The binder in these trials covers a mostly helical surface on an HPt domain-containing protein from Carboxylicivirga. On one side lies the target's N-terminal helix, where hydrophobic side chains sit beside a glutamate. On the other, a helical stretch presents a histidine, an asparagine, a lysine, a glycine and a methionine.

Target sequence: MDVKNIFIKETSDNLAVLEQELVALVQPSKRALEIVIRTMHNIKGTAPMVGYNTLPIIAQPIEKAYNKALSSGEDIDHTMVDKTIHAVSILKDLLISEEAHTPQTKEEQKVLVDYFNSING

Starting design, a 91-residue minibinder: SLPLSEEDEERARKIREAGEELIETLAKEKGQESPAFKAAIRNFVEDIIRTGSFEEALEKLRRQVANMDKDYRKSLLEGVEEYREKLKKIN

Predicted starting complex, target first:
Amino acid sequence: MDVKNIFIKETSDNLAVLEQELVALVQPSKRALEIVIRTMHNIKGTAPMVGYNTLPIIAQPIEKAYNKALSSGEDIDHTMVDKTIHAVSILKDLLISEEAHTPQTKEEQKVLVDYFNSING
Amino acid sequence: SLPLSEEDEERARKIREAGEELIETLAKEKGQESPAFKAAIRNFVEDIIRTGSFEEALEKLRRQVANMDKDYRKSLLEGVEEYREKLKKIN
């Protein structure tokens, strides 16, 4: 059974759904927050098993930030949504292409991770 | 090659059944319902059956999860240890 191909397909599908949920709303719904959390949780847990060691680095702080927002009931501003959509774009690229690990992509990753870590405290 | 004996087929069935229980327990406790994660655990189970060696399968699994989130990995390996104890009763 080819676990990596299963992971790529499921993660691509989940990222596409997540992106649609975030773009469609002025304020993300509870359902949208839960989809973000579940998707990032699955990446964090499964990606290393199939050799994706960079994906969890991006997914973990996003999962934490959205869990905090869900549990606190605080509104999510447009900056956080925009950063999440940007992170989804990077995750999609890293998922499909080994050559997506460019200096530019690494810098974008660092900026996104730093942003979510600042929210997480 | 010849088919497995009825005893070997029954043993394999019990090993797989216990493996599905492990998958379901991890899914419920960690909310991990990823098809890819389940497939990875099923491959671990089939490695045990194919090689006859829990320790060889475990060594491969440990390499696969070496970079997994620490808490997630701890839960998985604790579940795998409980699974080992169940397999000892399948003789």

Every structure and binding outcome here is a prediction from a modeled interface, and none is measured. Each trial edits the running best and is compared with it.

## Trial 1: position 69

After proline goes in place of Asp69, the binder shows a predicted gain in affinity over the starting design. Aspartate, in the loop before the binder's fourth helix, packs against the target's Lys44. Proline keeps that contact and adds the target's Gly45, whose lack of a side chain may let the ring settle close. Elsewhere, binder Gln64 gains packing on target Met49, while binder Ala40 loses target Val3. The proline is carried forward.

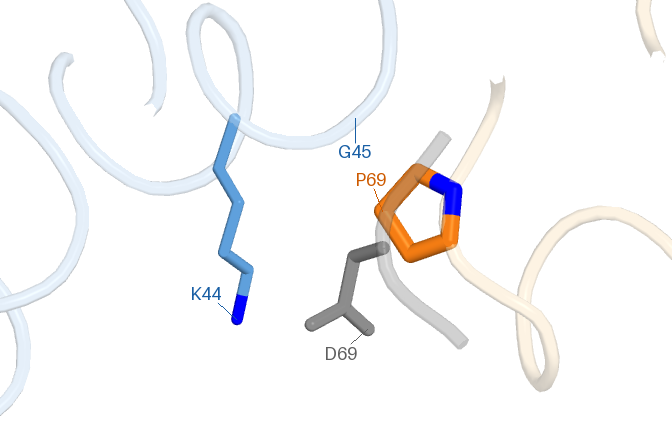
Proline in place of Asp69, with the old side chain gray, the new one orange and the target's Lys44 and Gly45 blue. Here and below, any dashes link polar atoms that lie close in one sampled model; only those that persist from model to model count as bonds in the text.

## Trial 2: position 36

Once arginine is introduced in place of Ala36, the predicted interaction weakens sharply. Near the start of the binder's second helix, alanine packs on the target's Phe7 and hydrogen-bonds through its backbone to the target's Glu10. The variant cannot be placed on the target with confidence. A long, charged side chain probably has no room here, and alanine stays.

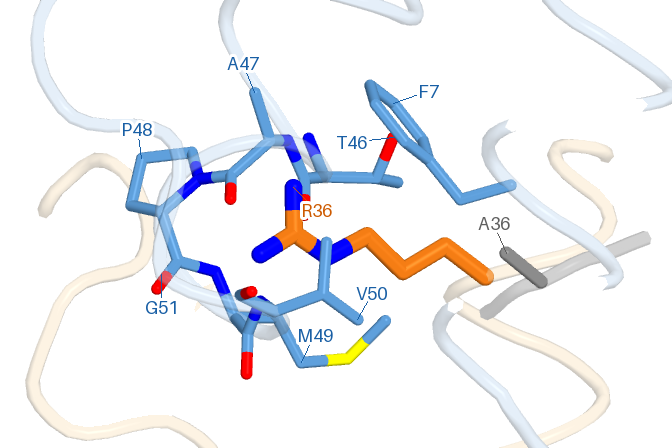
Arginine in place of Ala36, laid onto the earlier design's pose near the target's Phe7, Thr46 and Met49.

## Trial 3: position 37

Serine in place of Phe37 renders the binder much less potent at binding, as modeled. This second-helix phenylalanine only grazes the target's Thr46 and Met49, yet the serine variant has no reliable bound arrangement. Such light contact hardly explains the loss, so the ring may be supporting the binder's own fold. Phenylalanine is retained.

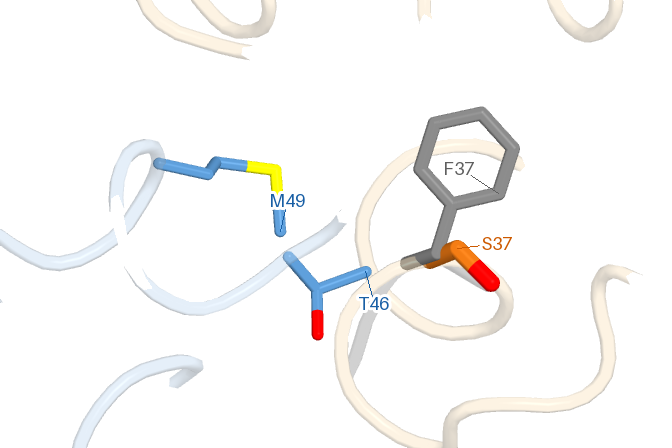
Serine in place of Phe37, with the target's Thr46 and Met49.

## Trial 4: position 72

Arginine in place of Tyr72 is expected to weaken the complex greatly. From the binder's fourth helix, tyrosine hydrogen-bonds to the target's His41, including its backbone, and packs on that residue and target Gly45. Arginine preserves all of this but brings a positive charge close to the target's Lys44. Repulsion is the likely cost, and the edit is dropped.

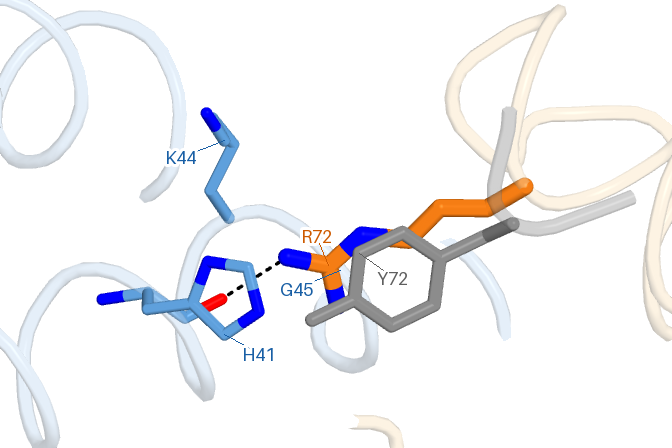
Arginine in place of Tyr72, with the target's His41, Lys44 and Gly45.

## Trial 5: positions 2, 33 and 35

With proline in place of Leu2, aspartate in place of Glu33 and glutamate in place of Pro35, the binder plausibly binds better, according to the prediction. Position 2 makes no lasting target contact before or after. In the loop before the binder's second helix, Asp33 hydrogen-bonds to the target's Asn42, where glutamate had no steady partner.

At the start of that helix, Glu35 keeps proline's packing on the target's Glu10 and adds a backbone hydrogen bond to it, which proline, lacking an amide hydrogen, cannot donate. The backbone of binder Gly31 also gains a bond to target His41. No single edit can be credited, and all three are carried forward.

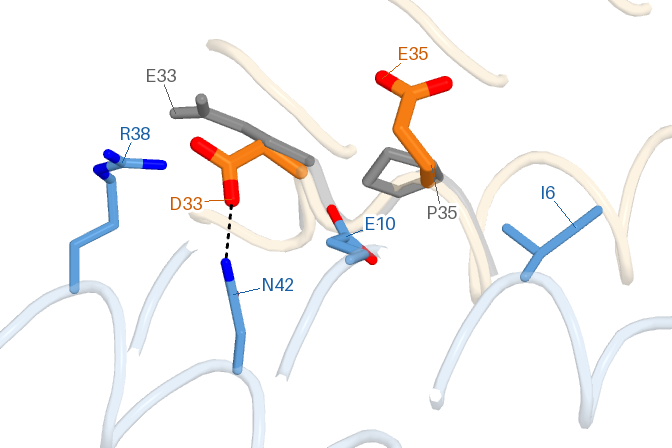
Glutamate in place of Pro35 and aspartate in place of Glu33, with the target's Ile6, Glu10, Arg38 and Asn42.

## Trial 6: positions 33, 35 and 72

For the binder carrying serine in place of Asp33, methionine in place of Glu35 and histidine in place of Tyr72, the computed association is disfavored relative to the running best. Serine gives up the hydrogen bond to the target's Asn42, while methionine keeps the contacts with target Glu10. Histidine packs only on target Gly45, losing the bonds to target His41 and the packing there and on Lys44. The losses at 33 and 72 may both contribute, and none of the edits is kept.

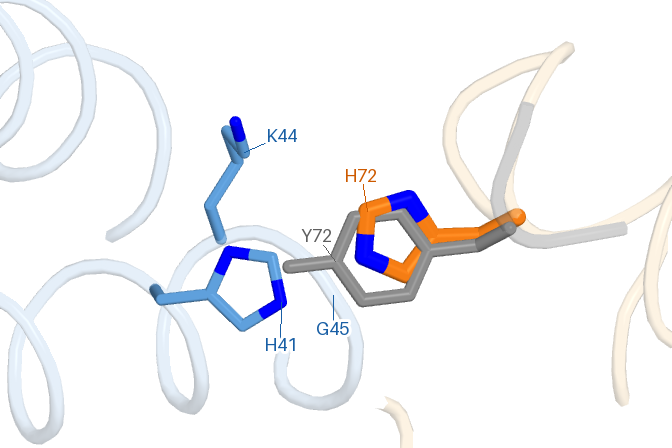
Histidine in place of Tyr72, with the target's His41, Lys44 and Gly45.

## Trial 7: position 67

After tryptophan goes in place of Asn67, the binder shows a large predicted loss in affinity. This loop asparagine brushes the target's Pro48, and the much larger ring merely brushes Pro48 and the target's Asn53. Elsewhere, binder Ser34, Ala36 and Ala40 actually gain contacts, so the contacts do not account for the result. Asparagine stays.

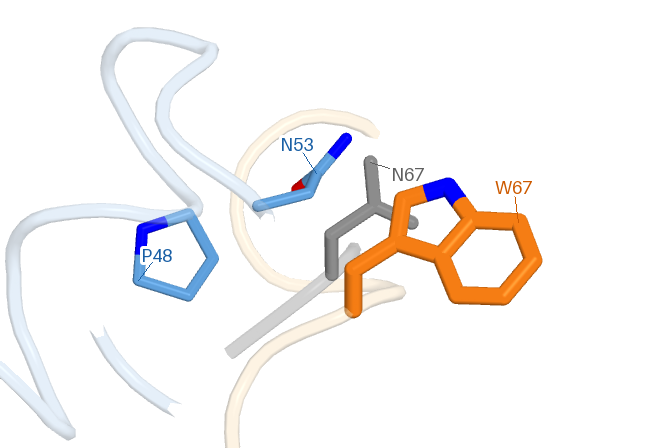
Tryptophan in place of Asn67, with the target's Pro48 and Asn53.

## Trial 8: positions 31, 35 and 72

Once alanine is introduced in place of Gly31, alanine in place of Glu35 and glutamate in place of Tyr72, the modeled interaction weakens severely. The original residues bond to the target's His41 and Glu10, and tyrosine also packs on the target's helix. The variant has no dependable docked position. Putting a charge where the ring lay is one possible cause, but the edits cannot be separated, and all are discarded.

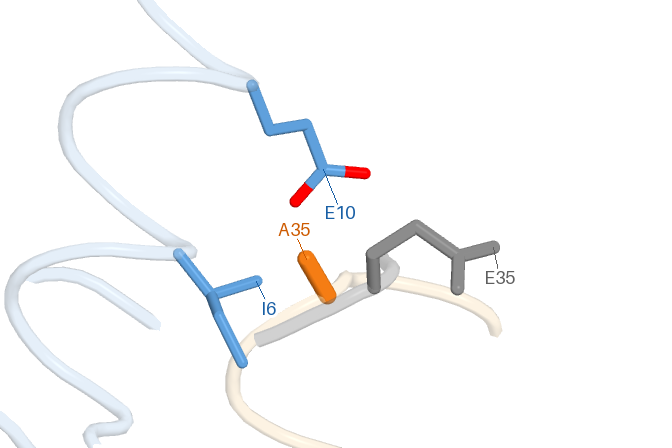
Alanine in place of Glu35, laid onto the earlier design's pose beside the target's Ile6 and Glu10.

## Trial 9: position 72

Glutamine in place of Tyr72 renders the binder neither appreciably more nor less potent in predicted binding. It loses the hydrogen bonds to the target's His41 and only skims that residue, Lys44 and Gly45, while binder Ala40 regains target Val3. Tyrosine's bonds therefore seem dispensable, at least with a neutral replacement. The running best is unchanged.

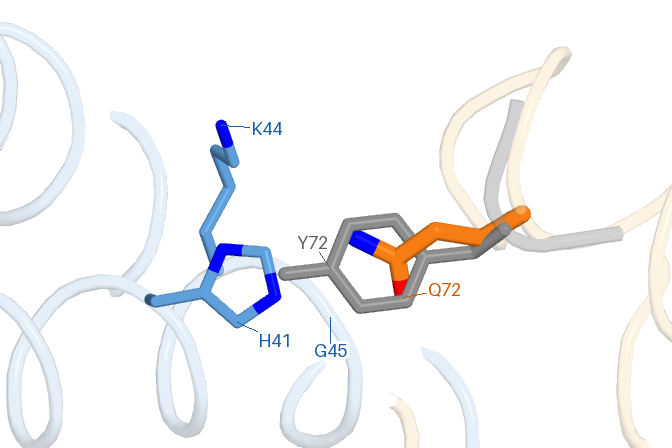
Glutamine in place of Tyr72, with the target's His41, Lys44 and Gly45.

## Trial 10: position 35

Lysine in place of Glu35 is expected to leave the complex about as strong as before. Both residues pack on the target's Glu10 and bond to it through the backbone, and binder Ala40 again picks up target Val3. Reversing the charge makes little difference, suggesting that this position works mainly through its backbone. Glutamate stays.

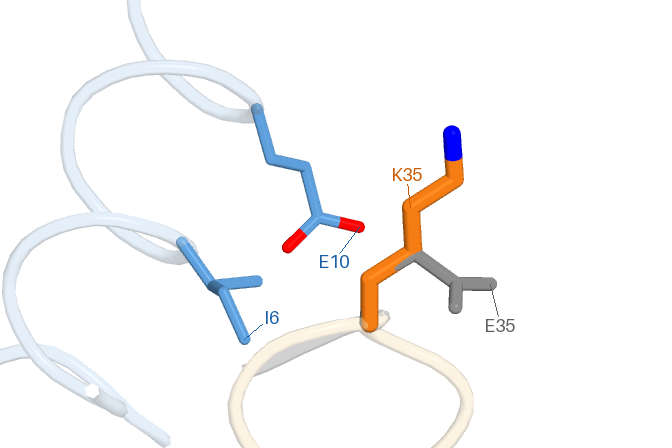
Lysine in place of Glu35, with the target's Ile6 and Glu10.

## Trial 11: position 34

With aspartate in place of Ser34, the binder is predicted to bind far worse. Serine, just before the binder's second helix, packs on the target's Asn42. Aspartate adds a hydrogen bond there and packing on target Thr46, but sets a negative charge beside target Glu10. Binder Gly31 and Tyr72 lose hydrogen bonds to target His41, and binder Asp33 loses its bond to Asn42. Repulsion probably displaces the loop, and serine is retained.

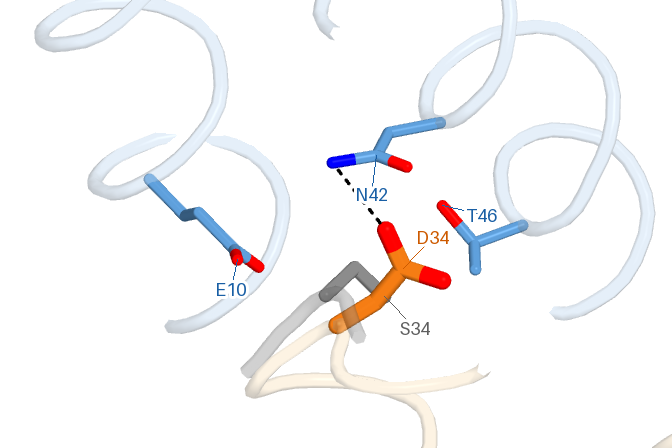
Aspartate in place of Ser34, with the target's Glu10, Asn42 and Thr46.

## Trial 12: position 72

For the binder carrying tryptophan in place of Tyr72, the computed association is favored over the running best. Tryptophan gives up the hydrogen bonds to the target's His41 and the packing on its Lys44, but lies across the target's His41, Asn42, Gly45 and Thr46. A broad, uncharged ring seems to suit the flat patch around the glycine.

Elsewhere, binder Asp33 trades its bond to target Asn42 for a backbone bond to target Arg38. Binder Ser34 gains a hydrogen bond to target Glu10, and binder Gln64 gains one to the backbone of target Met49. The tryptophan is carried forward.

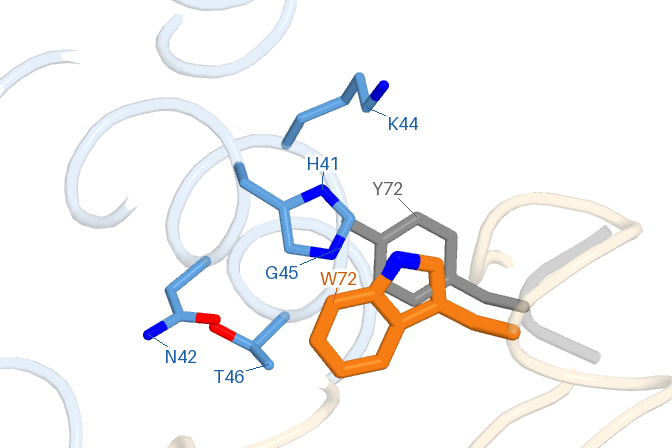
Tryptophan in place of Tyr72, with the target's His41, Asn42, Lys44, Gly45 and Thr46.

## Trial 13: position 31

After methionine goes in place of Gly31, the binder shows approximate parity with the running best in predicted affinity. This loop position bonds to the target's His41 through its backbone, which methionine does too, without adding a contact. Binder Asp33 switches from target Arg38 back to Asn42, and binder Met68 loses packing on target Thr46. Glycine stays, though it appears not to be essential.

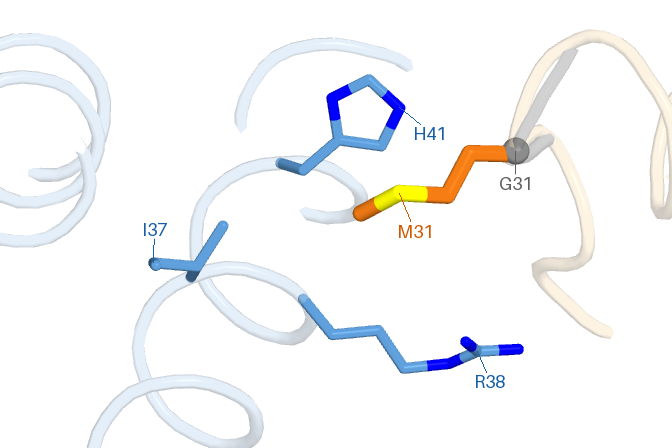
Methionine in place of Gly31, with the target's Ile37, Arg38 and His41.

## Trial 14: position 30

Once isoleucine is introduced in place of Lys30, the predicted interaction weakens. At the end of the binder's first helix, lysine scarcely reaches the target's His41, whereas isoleucine bonds to it through the backbone. Binder Gln32 and Ala36 also gain contacts. However, binder Asp33 loses its bond to target Arg38, and binder Ala40 loses its packing and Gln64 its bond at target Met49. The trade seems unfavorable, and lysine is kept.

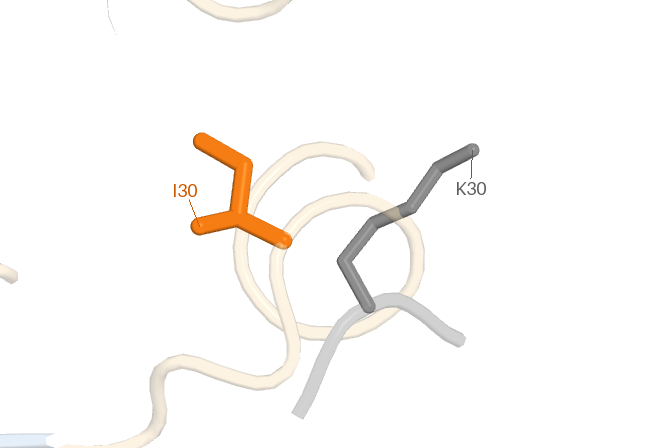
Isoleucine in place of Lys30, with no target residue close enough to be drawn.

## Trial 15: position 65

Isoleucine in place of Val65 renders the binder less potent in modeled binding. Both side chains, in the binder's third helix, make only glancing contact with the target's Met49. Binder Gln64 loses its bond to that residue's backbone, and binder Asp33 shifts from target Arg38 to Asn42. The extra carbon may nudge its neighbors without improving the packing, so valine stays.

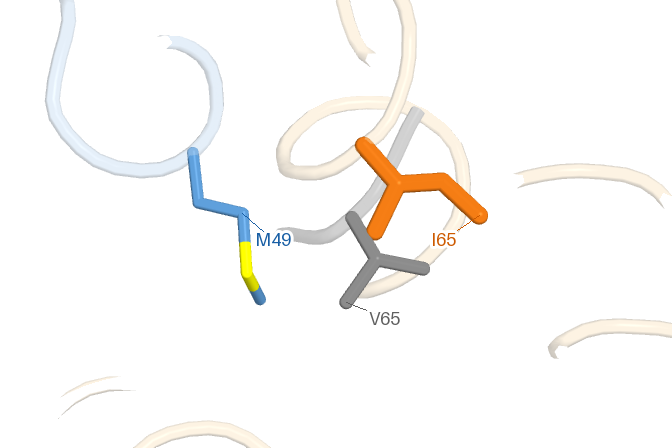
Isoleucine in place of Val65, with the target's Met49.

## Trial 16: position 36

Isoleucine in place of Ala36 is expected to weaken the complex substantially. It packs on the target's Val3, Thr46 and Met49, but forfeits alanine's contact with target Phe7 and its backbone bond to target Glu10. Binder Ser34 also loses its bond to Glu10, and binder Glu35 now brings its like charge close to that residue. Binder Asp33 loses its backbone bond to target Arg38, and binder Ala39 leaves target Met1. As with arginine, bulk probably prevents the helix from seating closely, and alanine is retained.

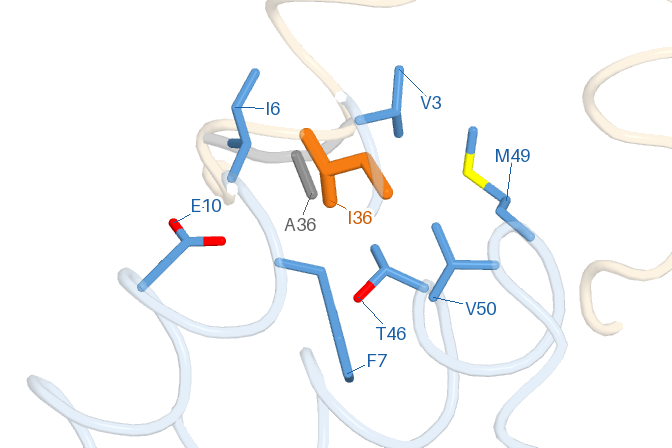
Isoleucine in place of Ala36, with the target's Val3, Phe7, Glu10, Thr46 and Met49.

## The resulting design

The overall best is the design from trial 12, which carries Pro2, Asp33, Glu35, Pro69 and Trp72. It is predicted to bind far better than the starting design, and its interface is modeled with confidence.

Final sequence: SPPLSEEDEERARKIREAGEELIETLAKEKGQDSEAFKAAIRNFVEDIIRTGSFEEALEKLRRQVANMPKDWRKSLLEGVEEYREKLKKIN

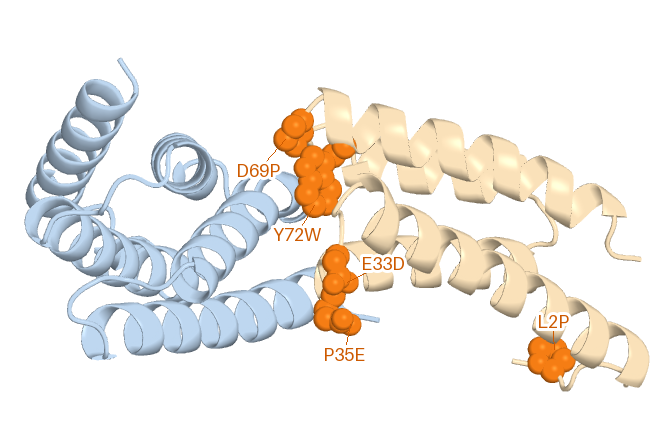
The whole final complex, with the target pale blue, the binder pale orange and the side chains that differ from the start as orange spheres.

## What this target wants

The predictions favor a binder whose second helix starts close against the target's Glu10, bonding to it through Ser34 and the backbones of positions 35 and 36. Position 36 does best with a small alanine against target Phe7, while position 35 accepts either charge. In the preceding loop, the binder's position 31 offers its backbone to target His41, and its Asp33 forms a salt bridge with target Arg38.

They also favor a broad, neutral ring at binder position 72, over the target's His41, Asn42, Gly45 and Thr46, with a compact proline at 69 beside the same glycine. The binder's Ala40, Gln64 and Met68 surround target Met49, and its Ala39, Arg42 and Asn43 meet target Met1.

The predictions disfavor like charges at binder position 34, near target Glu10, and at 72, near target Lys44. They also argue against added bulk at binder positions 36, 65 and 67, isoleucine at 30, and exchanging Phe37 for a small polar residue.